# Side-chain swaps in a minibinder against a rhodanese domain

The binder covered an arginine-rich patch on a rhodanese domain-containing protein from Thoracicalcarea. A loop and the start of a helix formed the middle of the patch, flanked by the target's N-terminal stretch and by a helix from later in the chain.

Target sequence: MADLPTEMPPEDLVLSHQVSFGELSSRLASGGQLLLLDVRRRDELEQTGCIPRSLNVPLQELDAALALPDDQFRAQYGFPKPAPKDELWVSCRSGRRVRLAVPVLDRHGYNNVKLYLGSFLDWQANGGAVEPFVAPKEASAGGD

The starting design was a helical minibinder of 66 residues: MKEFYIEELIKIREKLKKIRDKLEEIFKKMKKSGKVSKKVIEKLSELINKVYDAIVILKRIIKLLQ

Modelled complex:
């Protein structure tokens, strides 16, 4: 497991990729293609819930997770590893970890990114729907 | 009256952004030095996260006053 990322990308690069609450809300309402990666820790999602259709890879695990073979990534995180060309939307709690994720994603070839800098706090403030988070390994409620 | 509150809260938000930027600078230097414990680095990261939270909450307060 890697240490916490510390490299902050240039702010103008970040802002050129940012998306708003309205843009995310519209994408969710349309039912279109969306890969929404929440980089908060699992315990944060378990405590607060998540934005609908959120997929979770904690920031501290992201570098190692993206290095995994596709089948191991799927087994560990419960969804297929995104292809580098996929449009990847990124959120956290308040935007800092979204920024820190950018260089990590870029190292693995993920540069088709949309950065929801307002993240979960902004989502809540705008009245966005919040769904319970179910961790992949314990996804079967009351079961194995 | 609320224009006064909005103006004052905007000033506070700008001060928080400056504090945030200074803290990020310190964080980067401490990590780069290699001479600061992992525990201190993690606590500074937690502090910076809270400053980001405060800025987001303050943005919302200002929006609600408008």
């Amino acid at each position: 497991m890697a240490d916490l990322p510390t490299e902050m990308p240039p702010e103008d690069l970040v802002l050129s990729h940012q998306v708003s609450f309205g843009e995310l809300s519209s994408r969710l309402a349309s039912g279109g293609q969306l890969l929404l990666l929440d980089v908060r820790r699992r315990d944060e999602l378990e405590q607060t819930g998540c934005i609908p259709r959120s997929l979770n890879v904690p920031l501290q695990e992201l570098d190692a997770a993206l290095a995994l073979p596709d089948d191991q990534f799927r087994a560990q995180y419960g969804f297929p590893k995104p292809a580098p060309k996929d449009e990847l939307w990124v959120s956290c709690r308040s935007g800092r970890r979204v920024r820190l994720a950018v260089p990590v994603l870029d190292r693995h070839g993920y540069n088709n990114v949309k950065l929801y800098l307002g993240s979960f706090l902004d989502w809540q403030a705008n009245g966005g729907a919040v769904e319970p988070f179910v961790a992949p390994k314990e996804a079967s409620a009351g079961g194995d | 009256m609320k224009e006064f509150y909005i103006e004052e809260l905007i000033k506070i938000r700008e001060k928080l952004k400056k504090i945030r930027d200074k803290l990020e600078e310190i964080f980067k230097k401490m990590k780069k030095s290699g001479k600061v414990s992992k525990k201190v680095i993690e606590k500074l990261s937690e502090l910076i996260n809270k400053v980001y939270d405060a800025i987001v909450i303050l943005k919302r307060i200002i929006k609600l006053l408008q």

All structures and binding effects described here were computed, and none was measured.

In the starting model, binder residues Glu24, Ser45, Ile48, Asn49 and Tyr52 surrounded target Arg96. Phe27 and Lys31, on the binder's first helix, met the N-terminal stretch. Along its second helix, Asp53, Val56 and Arg60 covered the surface from target Arg93 to Ala125. Each round began from the running best, initially this design.

## Round 1: Ser45→Thr/Tyr52→Phe

Honestly, the Ser45→Thr/Tyr52→Phe mutant looked like a large step backward in the prediction. On the second helix, Ser45 had hydrogen-bonded to target Arg96, and Tyr52 had rested against it. With a methyl added to one and a hydroxyl removed from the other, the binder could no longer be placed reliably. Either swap may have been responsible.

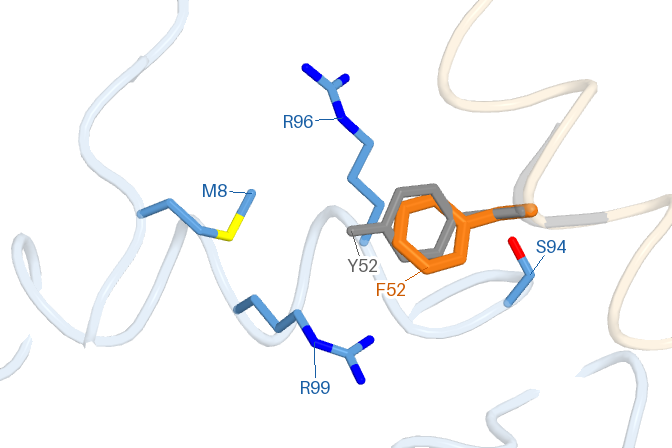
Tyr52→Phe overlaid on the earlier pose, with the old side chain gray, the new one orange, and target Met8, Ser94, Arg96 and Arg99 blue. Each close-up shows one of several predicted models, with close polar atoms joined by dashes; the text goes by what most predictions agree on, which may be fewer bonds.

## Round 2: Ser45→Glu/Asp53→Ser

I'd call Ser45→Glu/Asp53→Ser a heavy loser for predicted binding. Asp53, also on the second helix, had formed a salt bridge with target Arg93 and a hydrogen bond with Ser94. Serine cannot supply that charge, and the glutamate added near target Arg96 brought no rescue. No dependable pose emerged to help separate the effects.

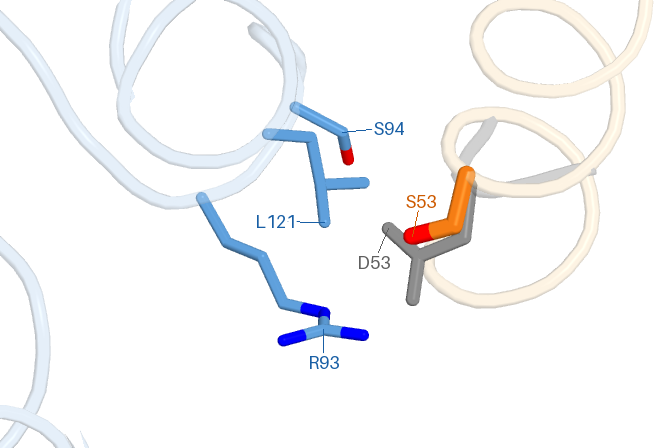
Asp53→Ser overlaid on the earlier pose, beside target Arg93, Ser94 and Leu121.

## Round 3: Ser45→Val/Lys63→His

The Ser45→Val/Lys63→His variant was predicted to bind far less strongly. Valine has no hydroxyl to offer target Arg96, while binder Lys63 had only grazed target Asn126. That made position 45 the likelier cause, although the swaps came together and the resulting pose was uncertain.

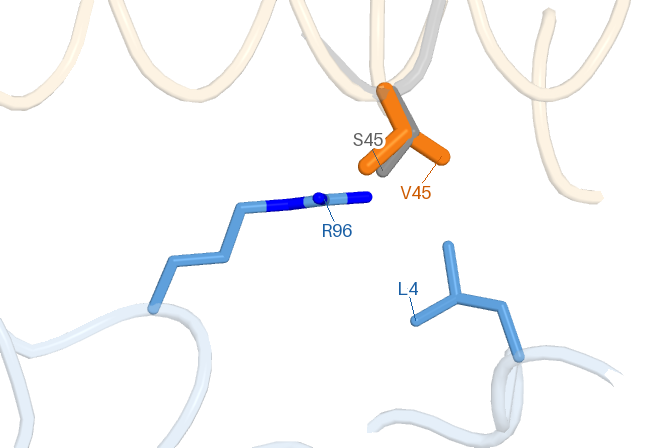
Ser45→Val overlaid on the earlier pose, near target Leu4 and Arg96.

## Round 4: Asp53→Lys

The Asp53→Lys mutant looked like a major setback in the model. The swap put a positive charge where aspartate had paired with target Arg93 and touched Ser94 and Leu121, and the binder found no convincing placement. Replacing a salt bridge with repulsion was the natural explanation.

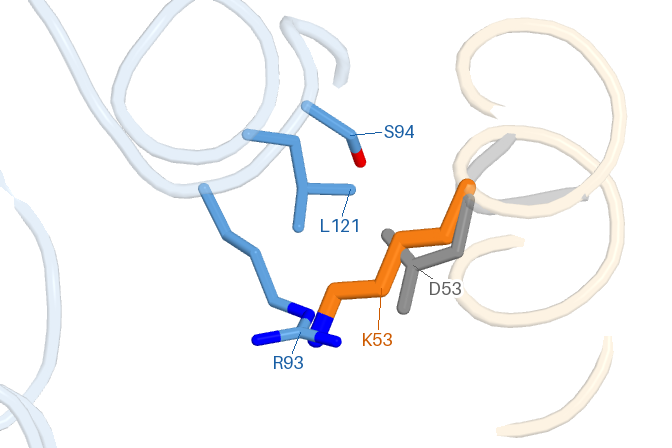
Asp53→Lys overlaid on the earlier pose, with target Arg93, Ser94 and Leu121.

## Round 5: Ile48→Gln/Asp53→Gln

I'd call Ile48→Gln/Asp53→Gln a loser by a wide margin for computed binding. Glutamine replaced both a hydrophobic side chain lying against target Arg96 and the acid paired with Arg93, leaving the complex poorly defined. Serine, lysine and glutamine at binder position 53 all pointed to a need for negative charge, though only lysine was tested alone.

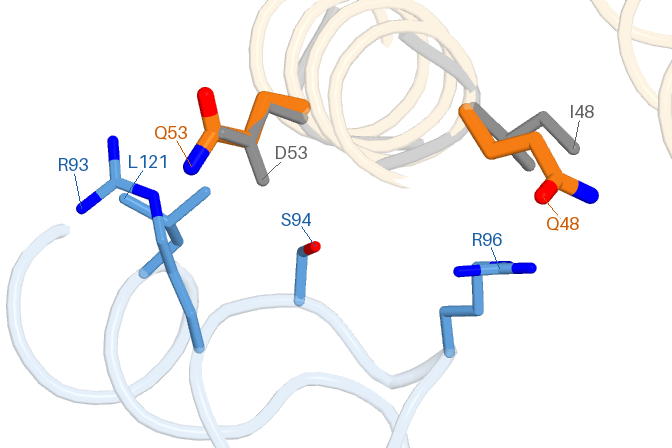
Ile48→Gln/Asp53→Gln overlaid on the earlier pose, with target Arg93, Ser94, Arg96 and Leu121.

## Round 6: Glu24→Lys/Tyr52→Ala

The Glu24→Lys/Tyr52→Ala variant was expected to bind much more weakly. Glu24 had reached from the first helix to form a salt bridge with target Arg96. Lysine reversed that charge, while alanine removed the ring beside the same arginine. Either loss could explain why no trustworthy pose remained.

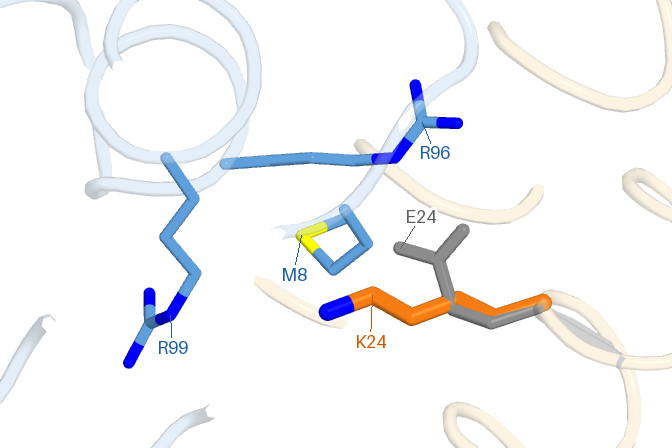
Glu24→Lys overlaid on the earlier pose, near target Met8, Arg96 and Arg99.

## Round 7: Arg60→Glu

Honestly, the modelled Arg60→Glu mutant looked like a long step backward. Late in the second helix, Arg60 had leaned on target Ala125 and hydrogen-bonded to its backbone. Glutamate may have been repelled by nearby target Asp122, but its placement was too uncertain to confirm this.

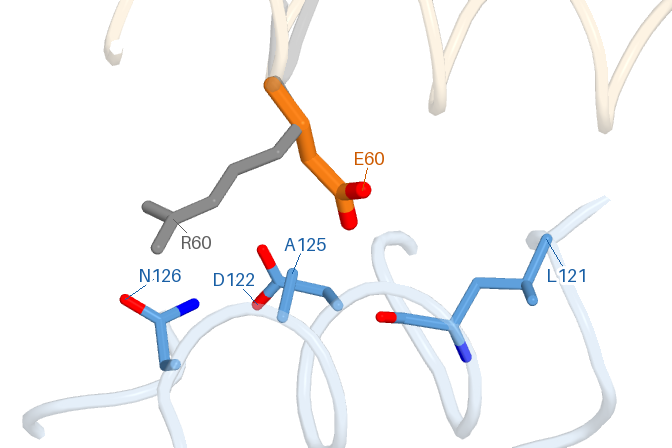
Arg60→Glu overlaid on the earlier pose, with target Leu121, Asp122, Ala125 and Asn126.

## Round 8: Ser45→Trp/Tyr52→Asp

I'd rate Ser45→Trp/Tyr52→Asp a severe loss for predicted binding. Both original side chains had contacted target Arg96, and the variant had no clear binding mode. Tryptophan may have been too bulky for serine's place, while aspartate, despite its complementary charge, lacked tyrosine's broad packing surface.

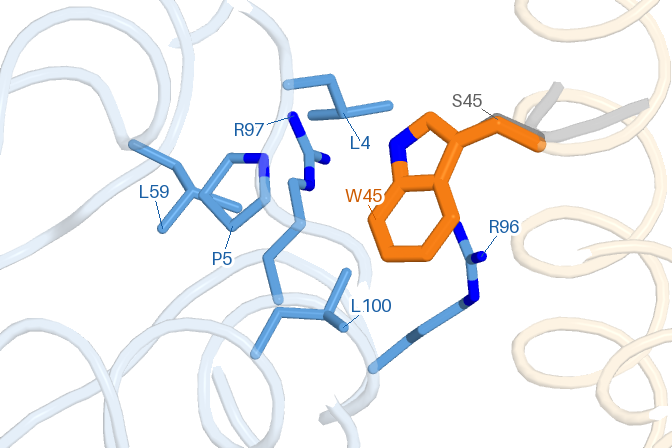
Ser45→Trp overlaid on the earlier pose, among target Leu4, Pro5, Leu59, Arg96, Arg97 and Leu100.

## Round 9: Lys31→Val/Ile41→Leu

The Lys31→Val/Ile41→Leu variant was computed to bind far less strongly. Binder Lys31 had lain against target Thr6, whereas Ile41 had no consistent partner. Short, uncharged valine perhaps failed to reach the N-terminal stretch, though there was no reliable pose to check.

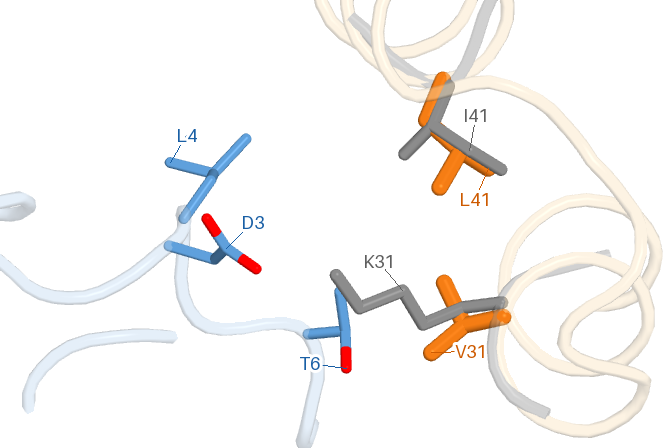
Lys31→Val/Ile41→Leu overlaid on the earlier pose, near target Asp3, Leu4 and Thr6.

## Round 10: Ser45→Asn

The Ser45→Asn mutant looked like an improvement in the prediction and became the running best. Asparagine still hydrogen-bonded to target Arg96, although serine's backbone hydrogen bond disappeared. Elsewhere, binder Glu24 gained contact with target Met8, and binder Arg20 formed a salt bridge with target Glu11 while approaching the like-charged Arg99.

A compact, neutral amide apparently suited this spot. Threonine, glutamate, valine and tryptophan had each come with a second swap, so their own effects remained unresolved.

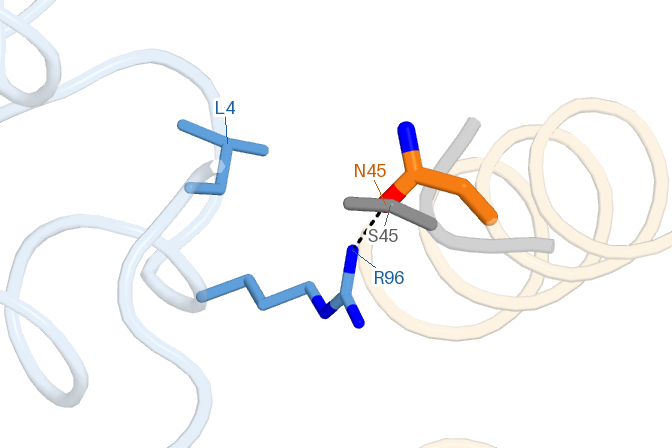
Ser45→Asn beside target Leu4 and Arg96.

## Round 11: Asn49→Glu/Tyr52→Trp

I'd call Asn49→Glu/Tyr52→Trp a winner for predicted binding, and both swaps were carried forward. Asn49 had offered target Arg96 a hydrogen bond, whereas Glu49 formed salt bridges with both Arg96 and Arg97 and lay against the latter. Tyr52 had by then been touching target Gly95, Arg96 and Arg99, while Trp52 covered Met8, Arg96 and Arg99.

Binder Phe27 also picked up target Leu4, and binder Lys28 met target Thr6 and Glu7. The Arg20 and Glu24 contacts gained in the previous round were lost. An acid suits neighboring arginines, and an indole offers a wide face to arginine and methionine, so either swap could have supplied the gain.

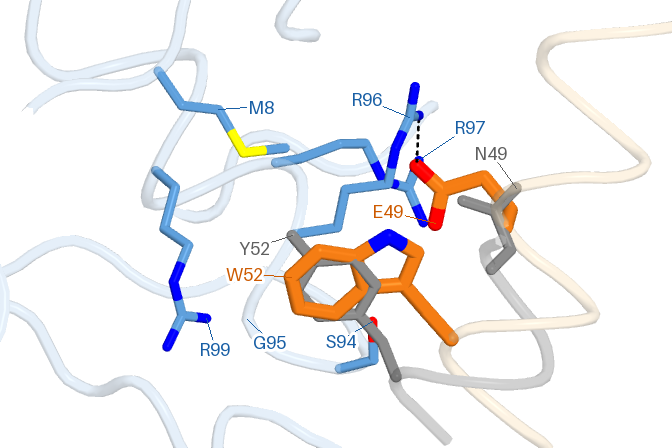
Asn49→Glu/Tyr52→Trp with target Met8, Gly95, Arg96, Arg97 and Arg99.

## Round 12: Glu42→Gln

The Glu42→Gln variant was predicted to bind about as strongly as the running best and was not kept. Glu42, early in the second helix, had no lasting contact with the target. Glutamine reached target Met1, but touching a probably mobile chain end seemed to add little.

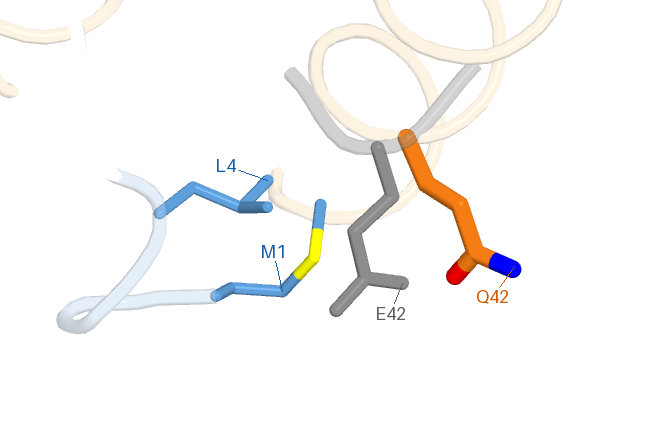
Glu42→Gln near target Met1 and Leu4.

## Round 13: Phe27→Thr/Glu49→Trp

Honestly, the Phe27→Thr/Glu49→Trp mutant looked far worse in the model. Binder Phe27 had covered target Leu4 and Thr6, and Glu49 had paired with target Arg96 and Arg97. The swaps removed a large hydrophobic surface and a complementary charge at once, and no credible pose survived.

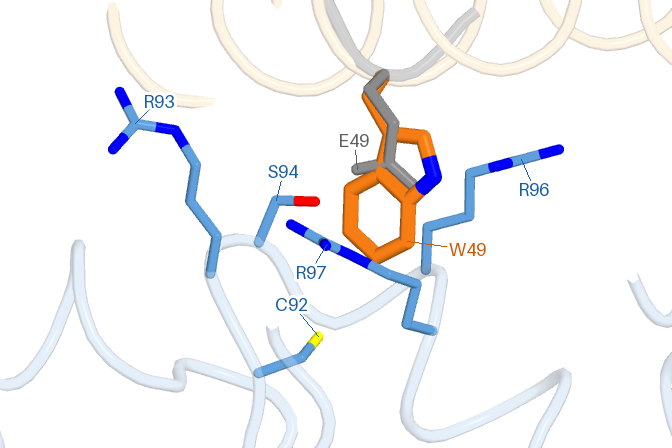
Glu49→Trp overlaid on the earlier pose, near target Arg93, Ser94, Arg96 and Arg97.

## Round 14: Phe27→Lys

I'd call Phe27→Lys a big loser for modelled binding. With Glu49 intact, exchanging the ring for a flexible, charged side chain was enough to leave the binder's position in doubt. This suggested that target Leu4 and Thr6 needed a hydrophobic partner here.

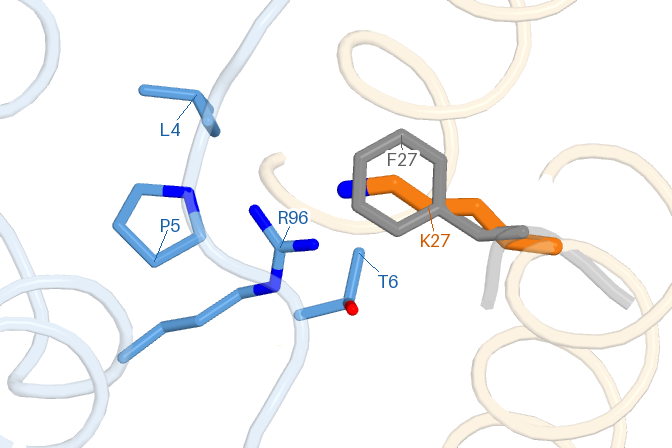
Phe27→Lys with target Leu4, Pro5, Thr6 and Arg96.

## Round 15: Ile41→Leu/Arg60→Ile

The Ile41→Leu/Arg60→Ile variant was expected to bind about as strongly, so the running best stood. Either side chain at position 41 only brushed target Leu4, and Ile60 rested on target Ala125 as arginine had. Binder Val56 gained contact with target Ser94, while binder Lys28 lost target Glu7.

Arginine thus appeared dispensable in this design, hinting that glutamate's charge had been the trouble in round 7. The tolerance of Leu41 likewise cast suspicion on Lys31→Val in round 9, although the background had since changed.

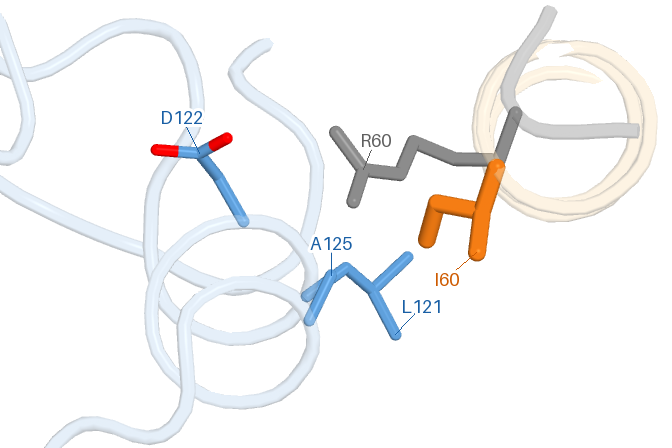
Arg60→Ile beside target Leu121, Asp122 and Ala125.

## Round 16: Phe27→Leu/Glu49→Phe

The Phe27→Leu/Glu49→Phe mutant looked like a steep drop in the prediction. Leucine kept a smaller hydrophobic group at the position that had faced target Leu4 and Thr6, but phenylalanine could not replace the salt bridges to Arg96 and Arg97. With the swaps paired and the pose unresolved, it stayed unclear whether leucine alone would serve.

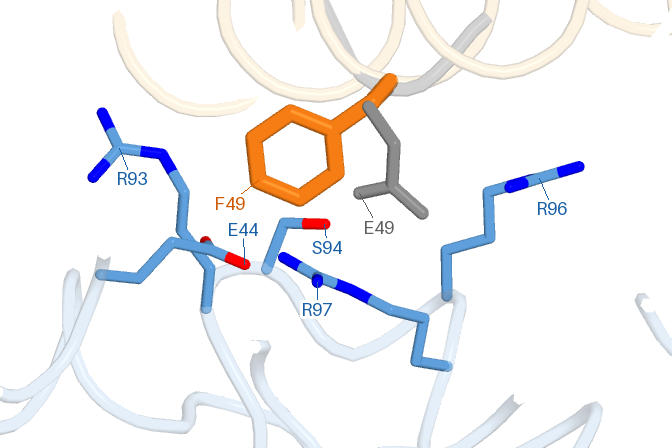
Glu49→Phe overlaid on the earlier pose, near target Glu44, Arg93, Arg96 and Arg97.

## Round 17: Val56→Met/Arg60→Ile

I'd call Val56→Met/Arg60→Ile a winner for computed binding, and it became the running best. Val56 had touched target Leu121, and the longer methionine reached Gly118 as well. Ile60 kept the contact with target Ala125 and added Leu121. Binder Trp52 also gained target Gly95, and binder Asp53 recovered its hydrogen bond to target Ser94 and its contact with Leu121.

Fuller hydrophobic packing around Leu121 was a plausible cause. Ile60 had brought no gain in round 15, which pointed to methionine or the combination, but Met56 was never tried alone.

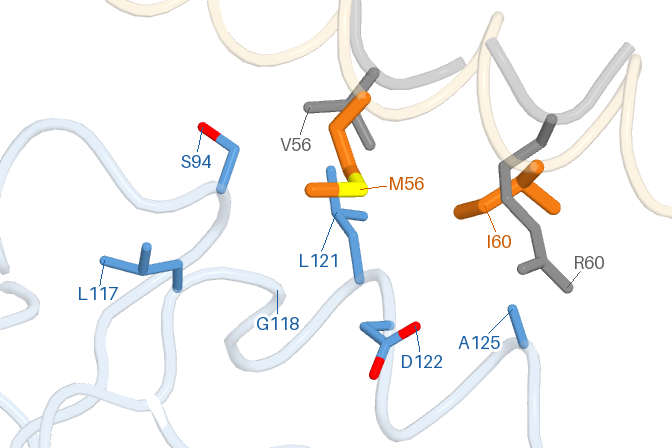
Val56→Met/Arg60→Ile with target Ser94, Gly118, Leu121 and Ala125.

## Round 18: Glu42→Ser

The Glu42→Ser variant was predicted to bind about as strongly and was not carried forward. Serine touched target Met1, where glutamate had made no stable contact. As with glutamine, this peripheral contact appeared to matter little.

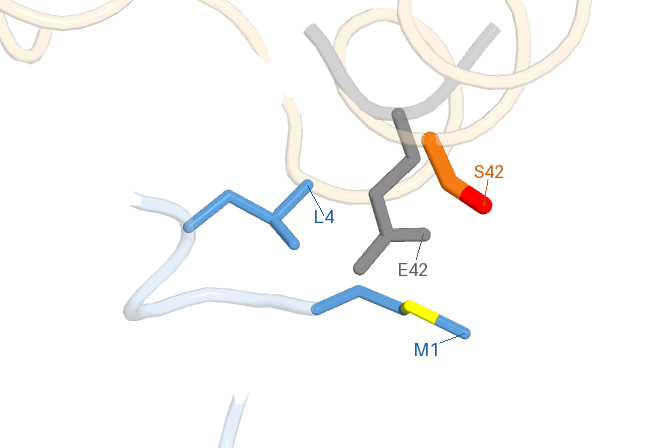
Glu42→Ser near target Met1 and Leu4.

## Ser45→Asn/Asn49→Glu/Tyr52→Trp/Val56→Met/Arg60→Ile

The overall best was the round 17 design, which also carried the swaps from rounds 10 and 11. Its predicted binding was far better than that of the starting design, and its interface was modelled with confidence.

Final sequence: MKEFYIEELIKIREKLKKIRDKLEEIFKKMKKSGKVSKKVIEKLNELIEKVWDAIMILKIIIKLLQ

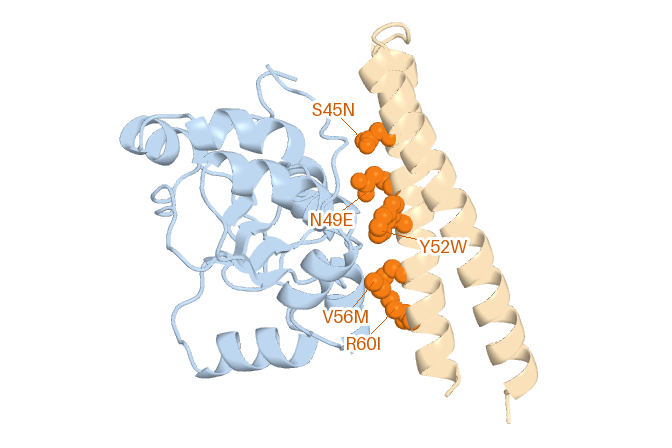
The whole final complex, with the target pale blue, the binder pale orange and the side chains that differ from the start as orange spheres.

## What this target wanted from a binder

The predictions favored acids facing the target's arginines: binder Glu24 against Arg96, Glu49 against Arg96 and Arg97, and Asp53 against Arg93, with a hydrogen bond to Ser94. Target Arg96 was the hub, further enclosed by a small neutral amide at binder position 45, an aliphatic side chain at 48 and a broad aromatic ring at 52.

On the flanks, they favored hydrophobic cover. Binder Phe27 lay over target Leu4 and Thr6, supported by Lys28 and by Lys31, which also formed a salt bridge with target Asp3 and a hydrogen bond to the Leu4 backbone. At the other end, binder Met56 and Ile60 covered target Gly118, Leu121 and Ala125.

The clearest things to avoid, each disfavored as a single swap, were lysine at binder position 27 or 53 and glutamate at 60. Paired swaps also warned, less directly, against aromatics at 49, small side chains at 52, charge reversal at 24 and shortening Lys31. Positions 41 and 42 sat at the rim and offered little predicted gain.